# Designing an antibody Fv against a tetratricopeptide repeat protein

The target is a tetratricopeptide repeat protein from Pseudomonadota. Its site combines a helical face bearing Arg, Tyr and His side chains with neighbouring loops.

Target sequence: MRNWPQESKQALRLLAAARYFLPEALDCPADLERGYHTALRLGECPAALDALEQIGYLHSGHETEAHFWKELYYAAQQMGLPEHALRYQEQIRIISAMLRMQG

Starting Fv: VH: DVQLVESGGGLVQPGGSRKLSCSASGFDIEYHRLHWVRQAPEKGLEWVAYIQEGPELQYYADTVKGRFTISRDDPKNTLFLQMTSLRSEDTAMYYCVRRFTDSSDDDRDFWGQGTTLTVSS VL: DIVMTQATSSVPVTPGESVSISCRSSKSLVTRNGTNYLYWFLQRPGQSPQLLIYRASNRASGVPDRFSGSGSGTAFTLTISRLEAEDVGVYYCMQAYLPPTTFGAGTKLELK

The predicted pose of the binder on its target:
Amino acid sequence: MRNWPQESKQALRLLAAARYFLPEALDCPADLERGYHTALRLGECPAALDALEQIGYLHSGHETEAHFWKELYYAAQQMGLPEHALRYQEQIRIISAMLRMQG
Amino acid sequence: DVQLVESGGGLVQPGGSRKLSCSASGFDIEYHRLHWVRQAPEKGLEWVAYIQEGPELQYYADTVKGRFTISRDDPKNTLFLQMTSLRSEDTAMYYCVRRFTDSSDDDRDFWGQGTTLTVSS
Amino acid sequence: DIVMTQATSSVPVTPGESVSISCRSSKSLVTRNGTNYLYWFLQRPGQSPQLLIYRASNRASGVPDRFSGSGSGTAFTLTISRLEAEDVGVYYCMQAYLPPTTFGAGTKLELK
Repeated sequence: MRNWPQESKQALRLLAAARYFLPEALDCPADLERGYHTALRLGECPAALDALEQIGYLHSGHETEAHFWKELYYAAQQMGLPEHALRYQEQIRIISAMLRMQG
Repeated sequence: DVQLVESGGGLVQPGGSRKLSCSASGFDIEYHRLHWVRQAPEKGLEWVAYIQEGPELQYYADTVKGRFTISRDDPKNTLFLQMTSLRSEDTAMYYCVRRFTDSSDDDRDFWGQGTTLTVSS
Repeated sequence: DIVMTQATSSVPVTPGESVSISCRSSKSLVTRNGTNYLYWFLQRPGQSPQLLIYRASNRASGVPDRFSGSGSGTAFTLTISRLEAEDVGVYYCMQAYLPPTTFGAGTKLELK
């Protein structure tokens, strides 16, 4: 692990954890997932977050998506990005409502 | 040139411990998500554990949670599965797997040949 | 967990025939962008599993064109045209849509 501050390490962990809740071997523009992996390797949290956000919009609408957006919400809070956090909170609300209607 | 080679299996008594290894070549494991998948004799495939690239985040099947630990040594390019409190139902061929990913120009999974663990009195 | 069901456990086959293997999932495997995260593997006797089809319909590298995948949502089919003796083994479907990754129980093709 590179020598990053503890706050950056926590955000990086959350951004890595979010990826678990998306389909493996995504069918999305290659630059987008490659950009996420590069940003994660370099510890560039804002770039990793922006890439994950775009990937999430392509794959939203299944029940693990709420967990995905929740990880991004906590990462945005850790990074001090309140406008990002609000967007992710809205995605969580939308998906939760959809799941209740399907149940 | 991507290759995964598992080792460390063998005969173990119930309640015992064993550490499996998977040596990787042709790629750097630090940048890839890696799995252990097992297959009991005459049975189907069962996912066991997954370790994420970057920060070491680990995920486990409920059947092994608390008993198995997945880890890796990035400088040695080696994945591990530490198994404790082994049971007869853990008897299986264990495979190390790198799944096809979005970043790969090679449209294929990579599976090792497997290493056999036998848990028997 | 998403349950993957292969209703047929064994199919006796003859080289040259066409064979279809079915797989159903307990939840839809399609994302908003139309991609189905369903995979097919072949395990030949004494070998490790080999990826045949990824994302429902795409042949993996080096897989002959006699293998094709179809289906969407919760129902999927692997079709082998002009079956060869080397195609015998156990065929597994697998989903990578929702963690944890889960496999069907397998469908064994064996020579008559």

Structures and binding changes alike come from computational prediction, not measurement. Numbering is sequential along each chain, and residues without a heavy-chain or light-chain label are the target's. Each mutant is compared with the parent, the best design so far.

## The helical face and its edges

The first mutant combines heavy-chain G54W with light-chain L98H and P99G. The glycine has no steady contact, the leucine touches Thr64, and the proline touches Tyr20 and Thr64. Once these replacements are made, the predicted interaction is severely undermined. No reliable pose emerges, so the cause is unclear.

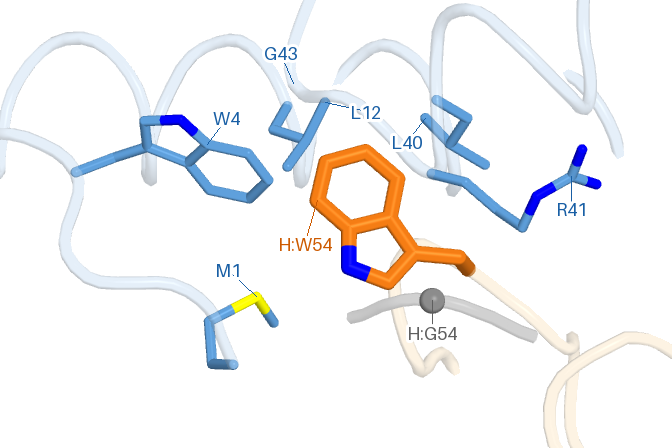
Heavy-chain G54W, laid onto the parent's pose near Leu12, Leu40 and Arg41, with the old side chain gray, the new orange and target residues blue. Throughout, dashed lines are the polar contacts of just the one model drawn; the text follows the consensus of the predictions, so the two can differ.

Heavy-chain Y50A and L57R come with light-chain T35I. The old residues respectively pack on Tyr20, cover Ala16 and Ala17, and hydrogen-bond to Asp27. This mutant is predicted to bind less strongly. The alanine loses Tyr20, the arginine keeps only Ala17, and the isoleucine packs without a hydrogen bond, losses that seem to outweigh new packing elsewhere.

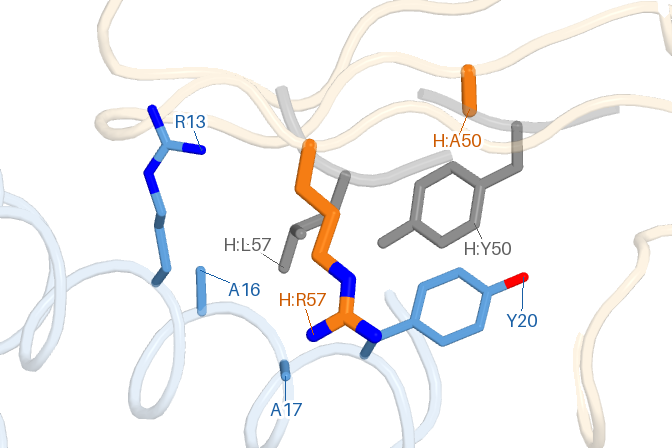
Heavy-chain L57R and Y50A near Ala16, Ala17 and Tyr20.

Heavy-chain E53D, G54S and Y59L alter a glutamate bonded to His37, the contact-free glycine and a tyrosine against Tyr20. The expected effect on affinity is strongly detrimental. No dependable pose remains; the shorter acid may miss His37, or the loop may need glycine's flexibility.

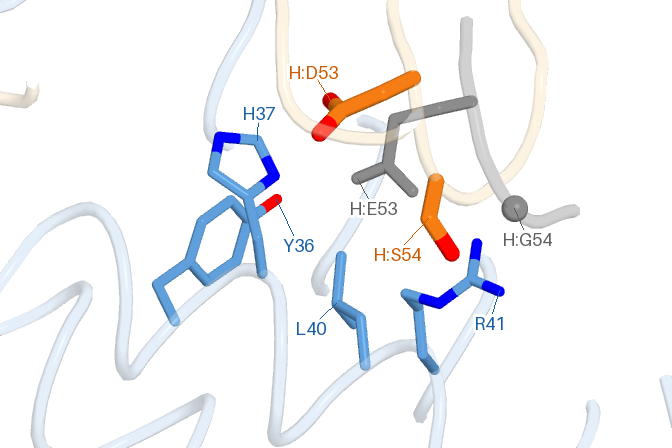
Heavy-chain E53D and G54S near His37, Leu40 and Arg41.

## The loop around Glu24 and Asp27

Light-chain T35H, R55M and A96Y replace residues that hydrogen-bond to Asp27, the Ala25 backbone and the Glu24 backbone, respectively. The replacements sharply reduce predicted affinity. The pose is uncertain, but methionine cannot supply arginine's hydrogen bond, and the larger rings may crowd the loop.

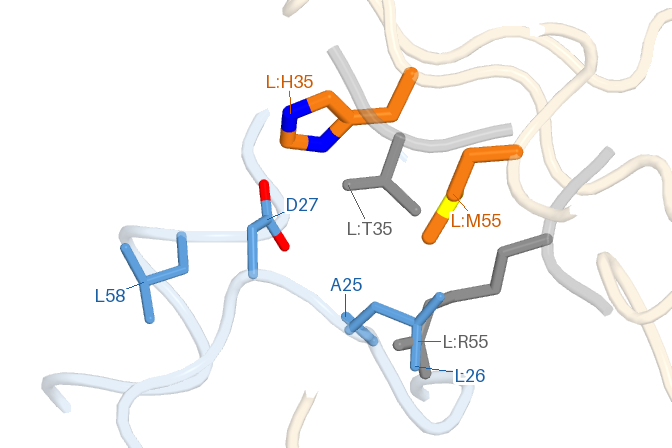
Light-chain R55M and T35H near Ala25, Leu26 and Asp27.

Heavy-chain R33E reverses a positive charge near Arg19. Alongside it, light-chain Y37V replaces a ring touching Pro23, Leu26, Asp27 and His59, and light-chain Y39I one bonded to the Glu24 backbone. The predicted binding outlook is very negative. No convincing pose forms, and lost tyrosine contacts could outweigh any relief of repulsion.

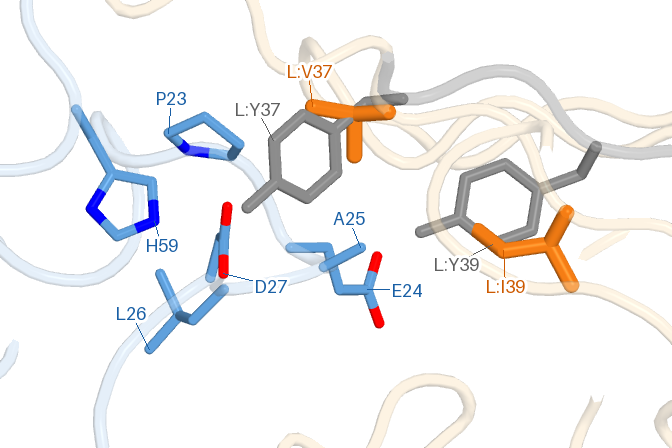
Light-chain Y37V and Y39I along Pro23 to Asp27 and His59.

In light-chain N33S, R55P and T101F, the old residues bond to the Asp27 backbone, bond to the Ala25 backbone and graze Glu24. With these changes, the modelled interaction is greatly weakened. The Fv cannot be placed reliably; proline removes a hydrogen-bond donor and might distort its own loop.

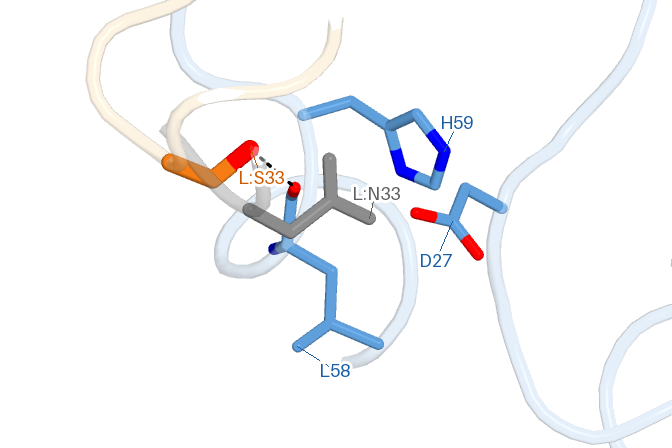
Light-chain N33S near Asp27, Leu58 and His59.

## The loop around Ser60

Light-chain R32S, Y97L and L98Q change residues contacting Ser60, His62 and Thr64, respectively. This mutant is predicted to bind more strongly and becomes the parent. The serine bonds to Ser60 and to the backbones of Leu58 and Ser60, the leucine keeps His62, and the glutamine adds a bond to Glu63. The extra hydrogen bonds plausibly help, though no replacement is isolated.

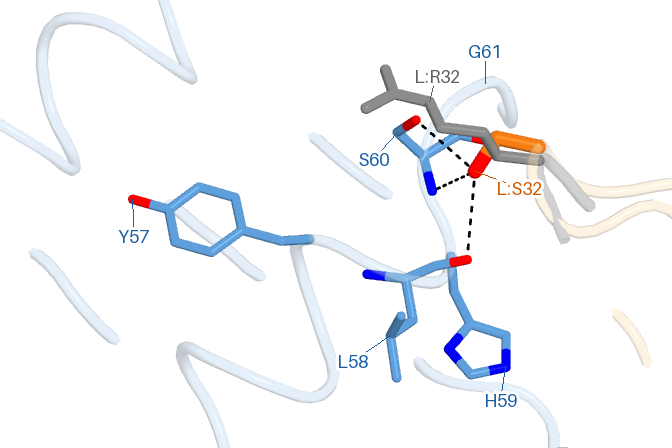
Light-chain R32S near Leu58, His59 and Ser60.

Light-chain S32L, L97Y and Q98D revisit those positions, which now engage Leu58 and Ser60, His62, and Glu63 and Thr64. The predicted effect on affinity is heavily detrimental. The leucine only packs on Ser60, the tyrosine keeps His62, and the aspartate bonds to His62 and Thr64. Lost backbone bonds and an acid near Glu63 are possible causes.

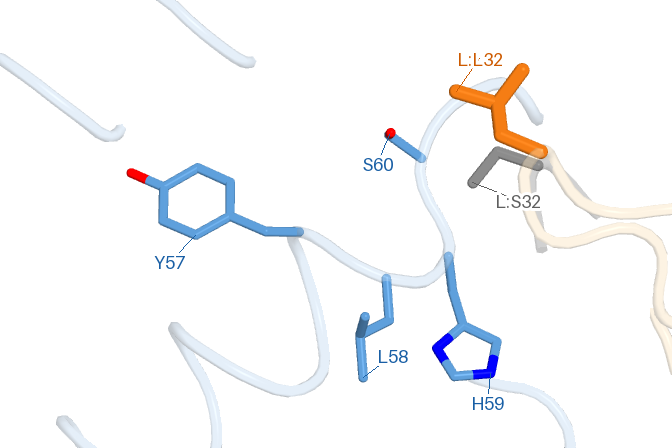
Light-chain S32L near Leu58, His59 and Ser60.

## Tyr20 and its surroundings

Heavy-chain L57Y and Y59L change the packing on Arg13, Ala16, Ala17 and Tyr20, while light-chain N33L replaces a partner of the Asp27 backbone. These replacements are expected to cut affinity steeply. No trustworthy pose results; tyrosine may be too bulky against the helix, and leucine's side chain cannot hydrogen-bond.

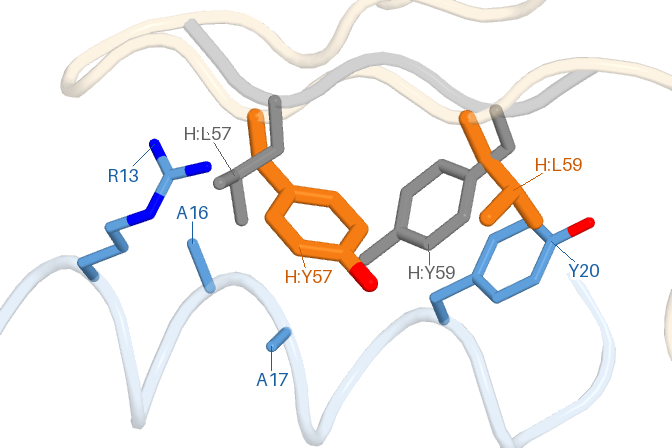
Heavy-chain L57Y and Y59L near Arg13, Ala16, Ala17 and Tyr20.

Heavy-chain Y59L with light-chain Y37L and Y39L replaces three tyrosines, touching Tyr20, the Pro23 loop plus His59, and Ala25. The computed outlook for binding is very poor. The pose is again unresolved. Light-chain Tyr37 has the broadest contacts, making its loss a reasonable suspect.

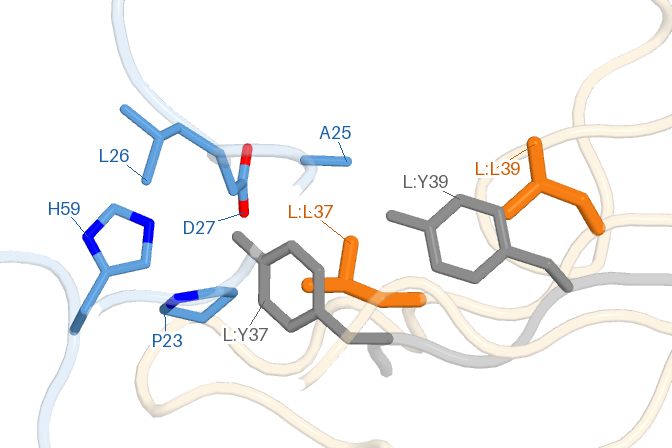
Light-chain Y37L and Y39L near Pro23, Ala25, Leu26 and His59.

Heavy-chain Q52W, E53S and T101I replace a glutamine bonded to the Ala16 backbone, the glutamate on His37 and Leu40, and a threonine brushing Glu24 and Ala25. Once they are made, the computed interaction is undermined. The tryptophan packs on Arg19 and His37, the serine keeps only the His37 bond, and the isoleucine grazes Glu33. Reduced packing on Leu40 may contribute.

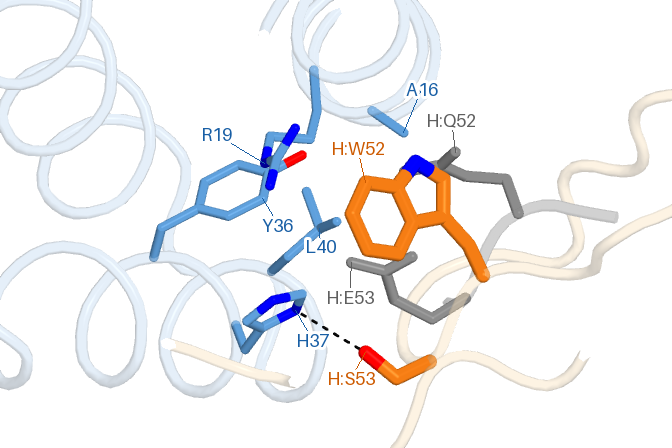
Heavy-chain Q52W and E53S near Ala16, Arg19, His37 and Leu40.

Light-chain P99N alone replaces a proline lying against Tyr20 and Phe21. The mutant is expected to bind about as strongly, and the parent stays. Asparagine keeps the Tyr20 packing and bonds to its backbone, apparently offsetting the loss of Phe21.

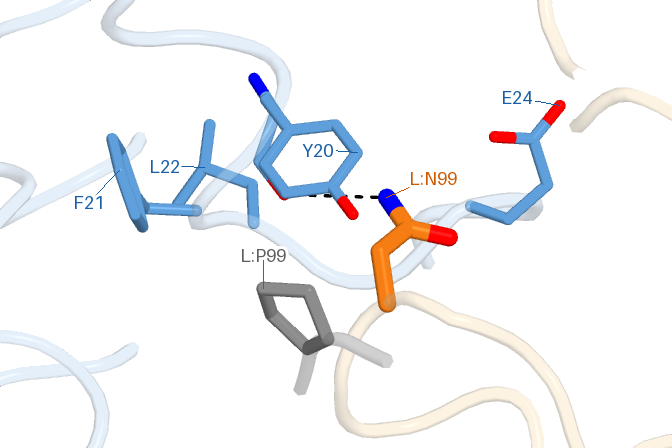
Light-chain P99N near Tyr20 and Phe21.

## The basic patch and nearby contacts

Heavy-chain Q52D alone replaces the glutamine that packs on Ala16 and bonds to its backbone. The predicted effect on affinity is beneficial, and this becomes the parent. Aspartate only skims Ala16 and Leu40, so direct contacts do not explain the gain. Its charge may suit nearby Arg19.

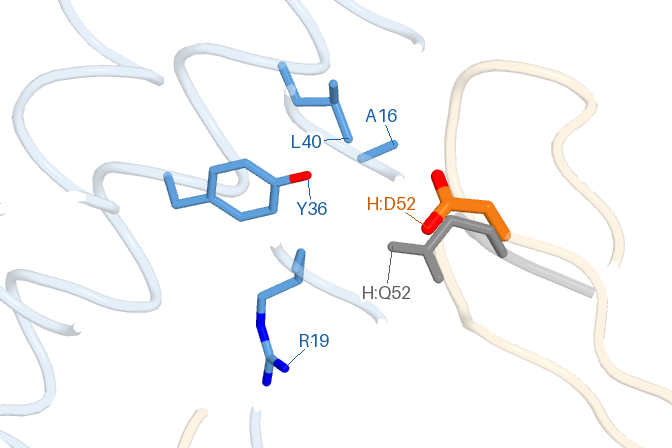
Heavy-chain Q52D near Ala16, Arg19 and Leu40.

Heavy-chain Y31D and Y59G replace tyrosines on Arg41 and Tyr20, joined by light-chain P99N at Tyr20 and Phe21. The combination enhances predicted affinity, and all three are carried forward. The aspartate forms salt bridges with Arg2 and Arg41, the glycine has no steady contact, and the asparagine bonds to the Tyr20 backbone. Heavy-chain Glu30 also gains contacts with Met1 and Arg2. Charge pairing is a plausible driver.

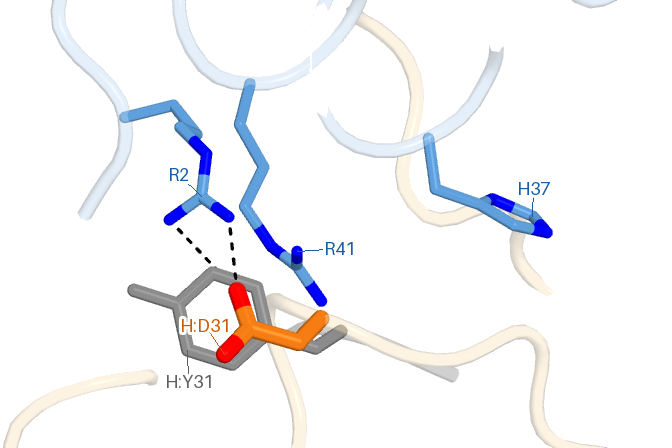
Heavy-chain Y31D near Arg2, His37 and Arg41.

Light-chain Y39D replaces a tyrosine that now scarcely reaches Ala25. The modelled binding outlook is negative. Aspartate finds no steady partner, and the salt bridges from heavy-chain Arg33 to Glu24 and heavy-chain Glu30 to Arg2 disappear. The ring may support the interface indirectly, and an acid may be unwelcome near Glu24.

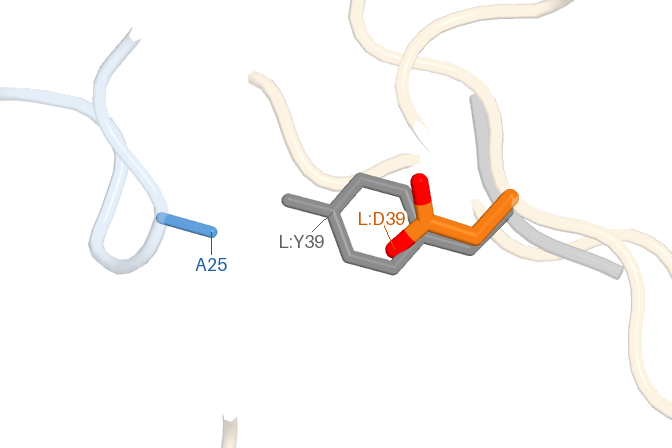
Light-chain Y39D near Ala25.

Heavy-chain D31A replaces the aspartate bridging Arg2 and Arg41. With alanine in place, the predicted interaction is weakened. Alanine makes no lasting contact, and heavy-chain Glu30 loses Met1 and Arg2. This single replacement supports a real role for the acid in the modelled interface.

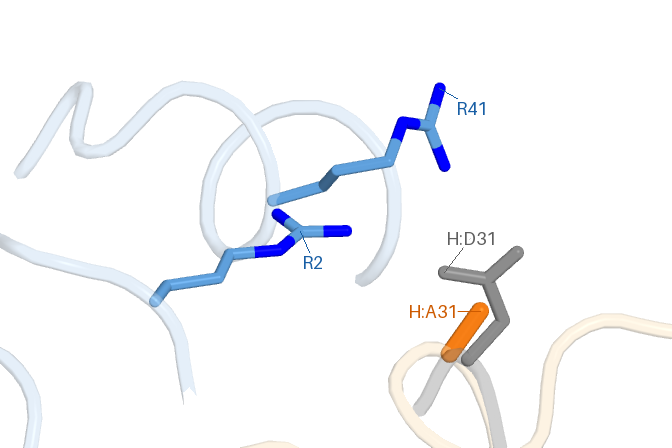
Heavy-chain D31A near Arg2 and Arg41.

Heavy-chain E53I and L57I come with light-chain Y39I, replacing residues on His37 and Leu40, on Ala16 and Ala17, and barely on Ala25. This mutant is predicted to bind less strongly. The isoleucines keep those contacts and add Arg13, but the His37 hydrogen bond is gone. That loss, or the missing negative charge, may matter.

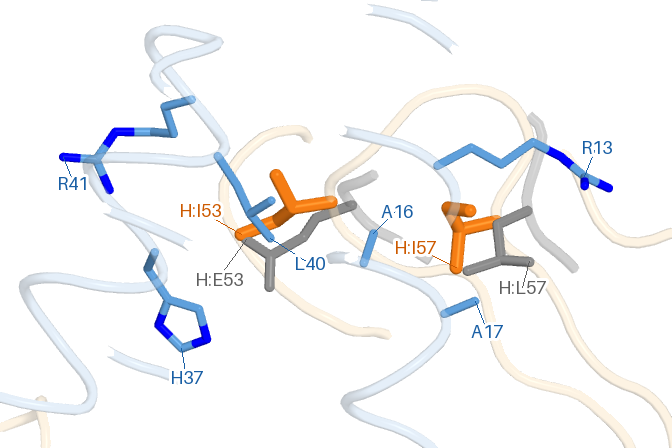
Heavy-chain L57I and E53I near Arg13, Ala16, His37 and Leu40.

## The complete interface

The best design carries heavy-chain Y31D, Q52D and Y59G with light-chain R32S, Y97L, L98Q and P99N. It is predicted to bind far better than the starting Fv, with a confidently modelled interface.

Final Fv: VH: DVQLVESGGGLVQPGGSRKLSCSASGFDIEDHRLHWVRQAPEKGLEWVAYIDEGPELQGYADTVKGRFTISRDDPKNTLFLQMTSLRSEDTAMYYCVRRFTDSSDDDRDFWGQGTTLTVSS VL: DIVMTQATSSVPVTPGESVSISCRSSKSLVTSNGTNYLYWFLQRPGQSPQLLIYRASNRASGVPDRFSGSGSGTAFTLTISRLEAEDVGVYYCMQALQNPTTFGAGTKLELK

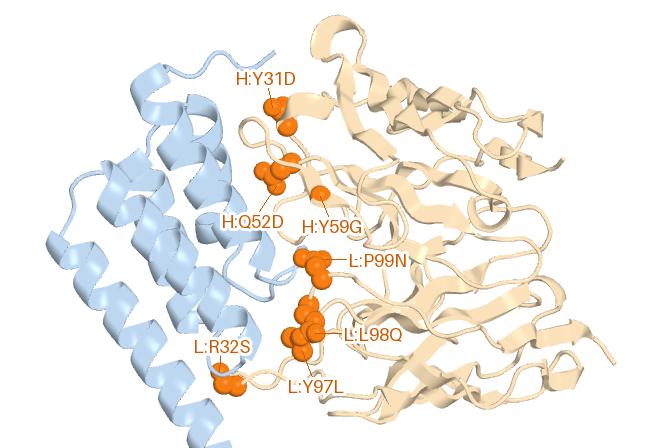
The final complex, with the target pale blue, the Fv pale orange and side chains that differ from the start as orange spheres.

The predictions favor acids facing the target's basic helical side. Heavy-chain Asp31 pairs with Arg2 and Arg41, heavy-chain Glu30 with Arg2 and heavy-chain Glu56 with Arg13. Heavy-chain Asp52 is preferred to glutamine, and heavy-chain Glu53 bonds to His37. Heavy-chain Leu57 and Tyr50 supply packing on Ala16, Ala17 and Tyr20.

At the loops, they favor hydrogen-bond donors: heavy-chain Arg33 and His35 at Glu24, light-chain Thr35, Tyr37 and Arg55 along Ala25 to Asp27, and a small polar light-chain Ser32 at Ser60.

They argue against removing the acid at heavy-chain position 31 or adding one at light-chain position 39. Swapping hydrogen-bonding residues for aliphatic ones also looks risky, as do heavy-chain Y59L and replacements of heavy-chain Gly54, although these warnings rest on combined mutants.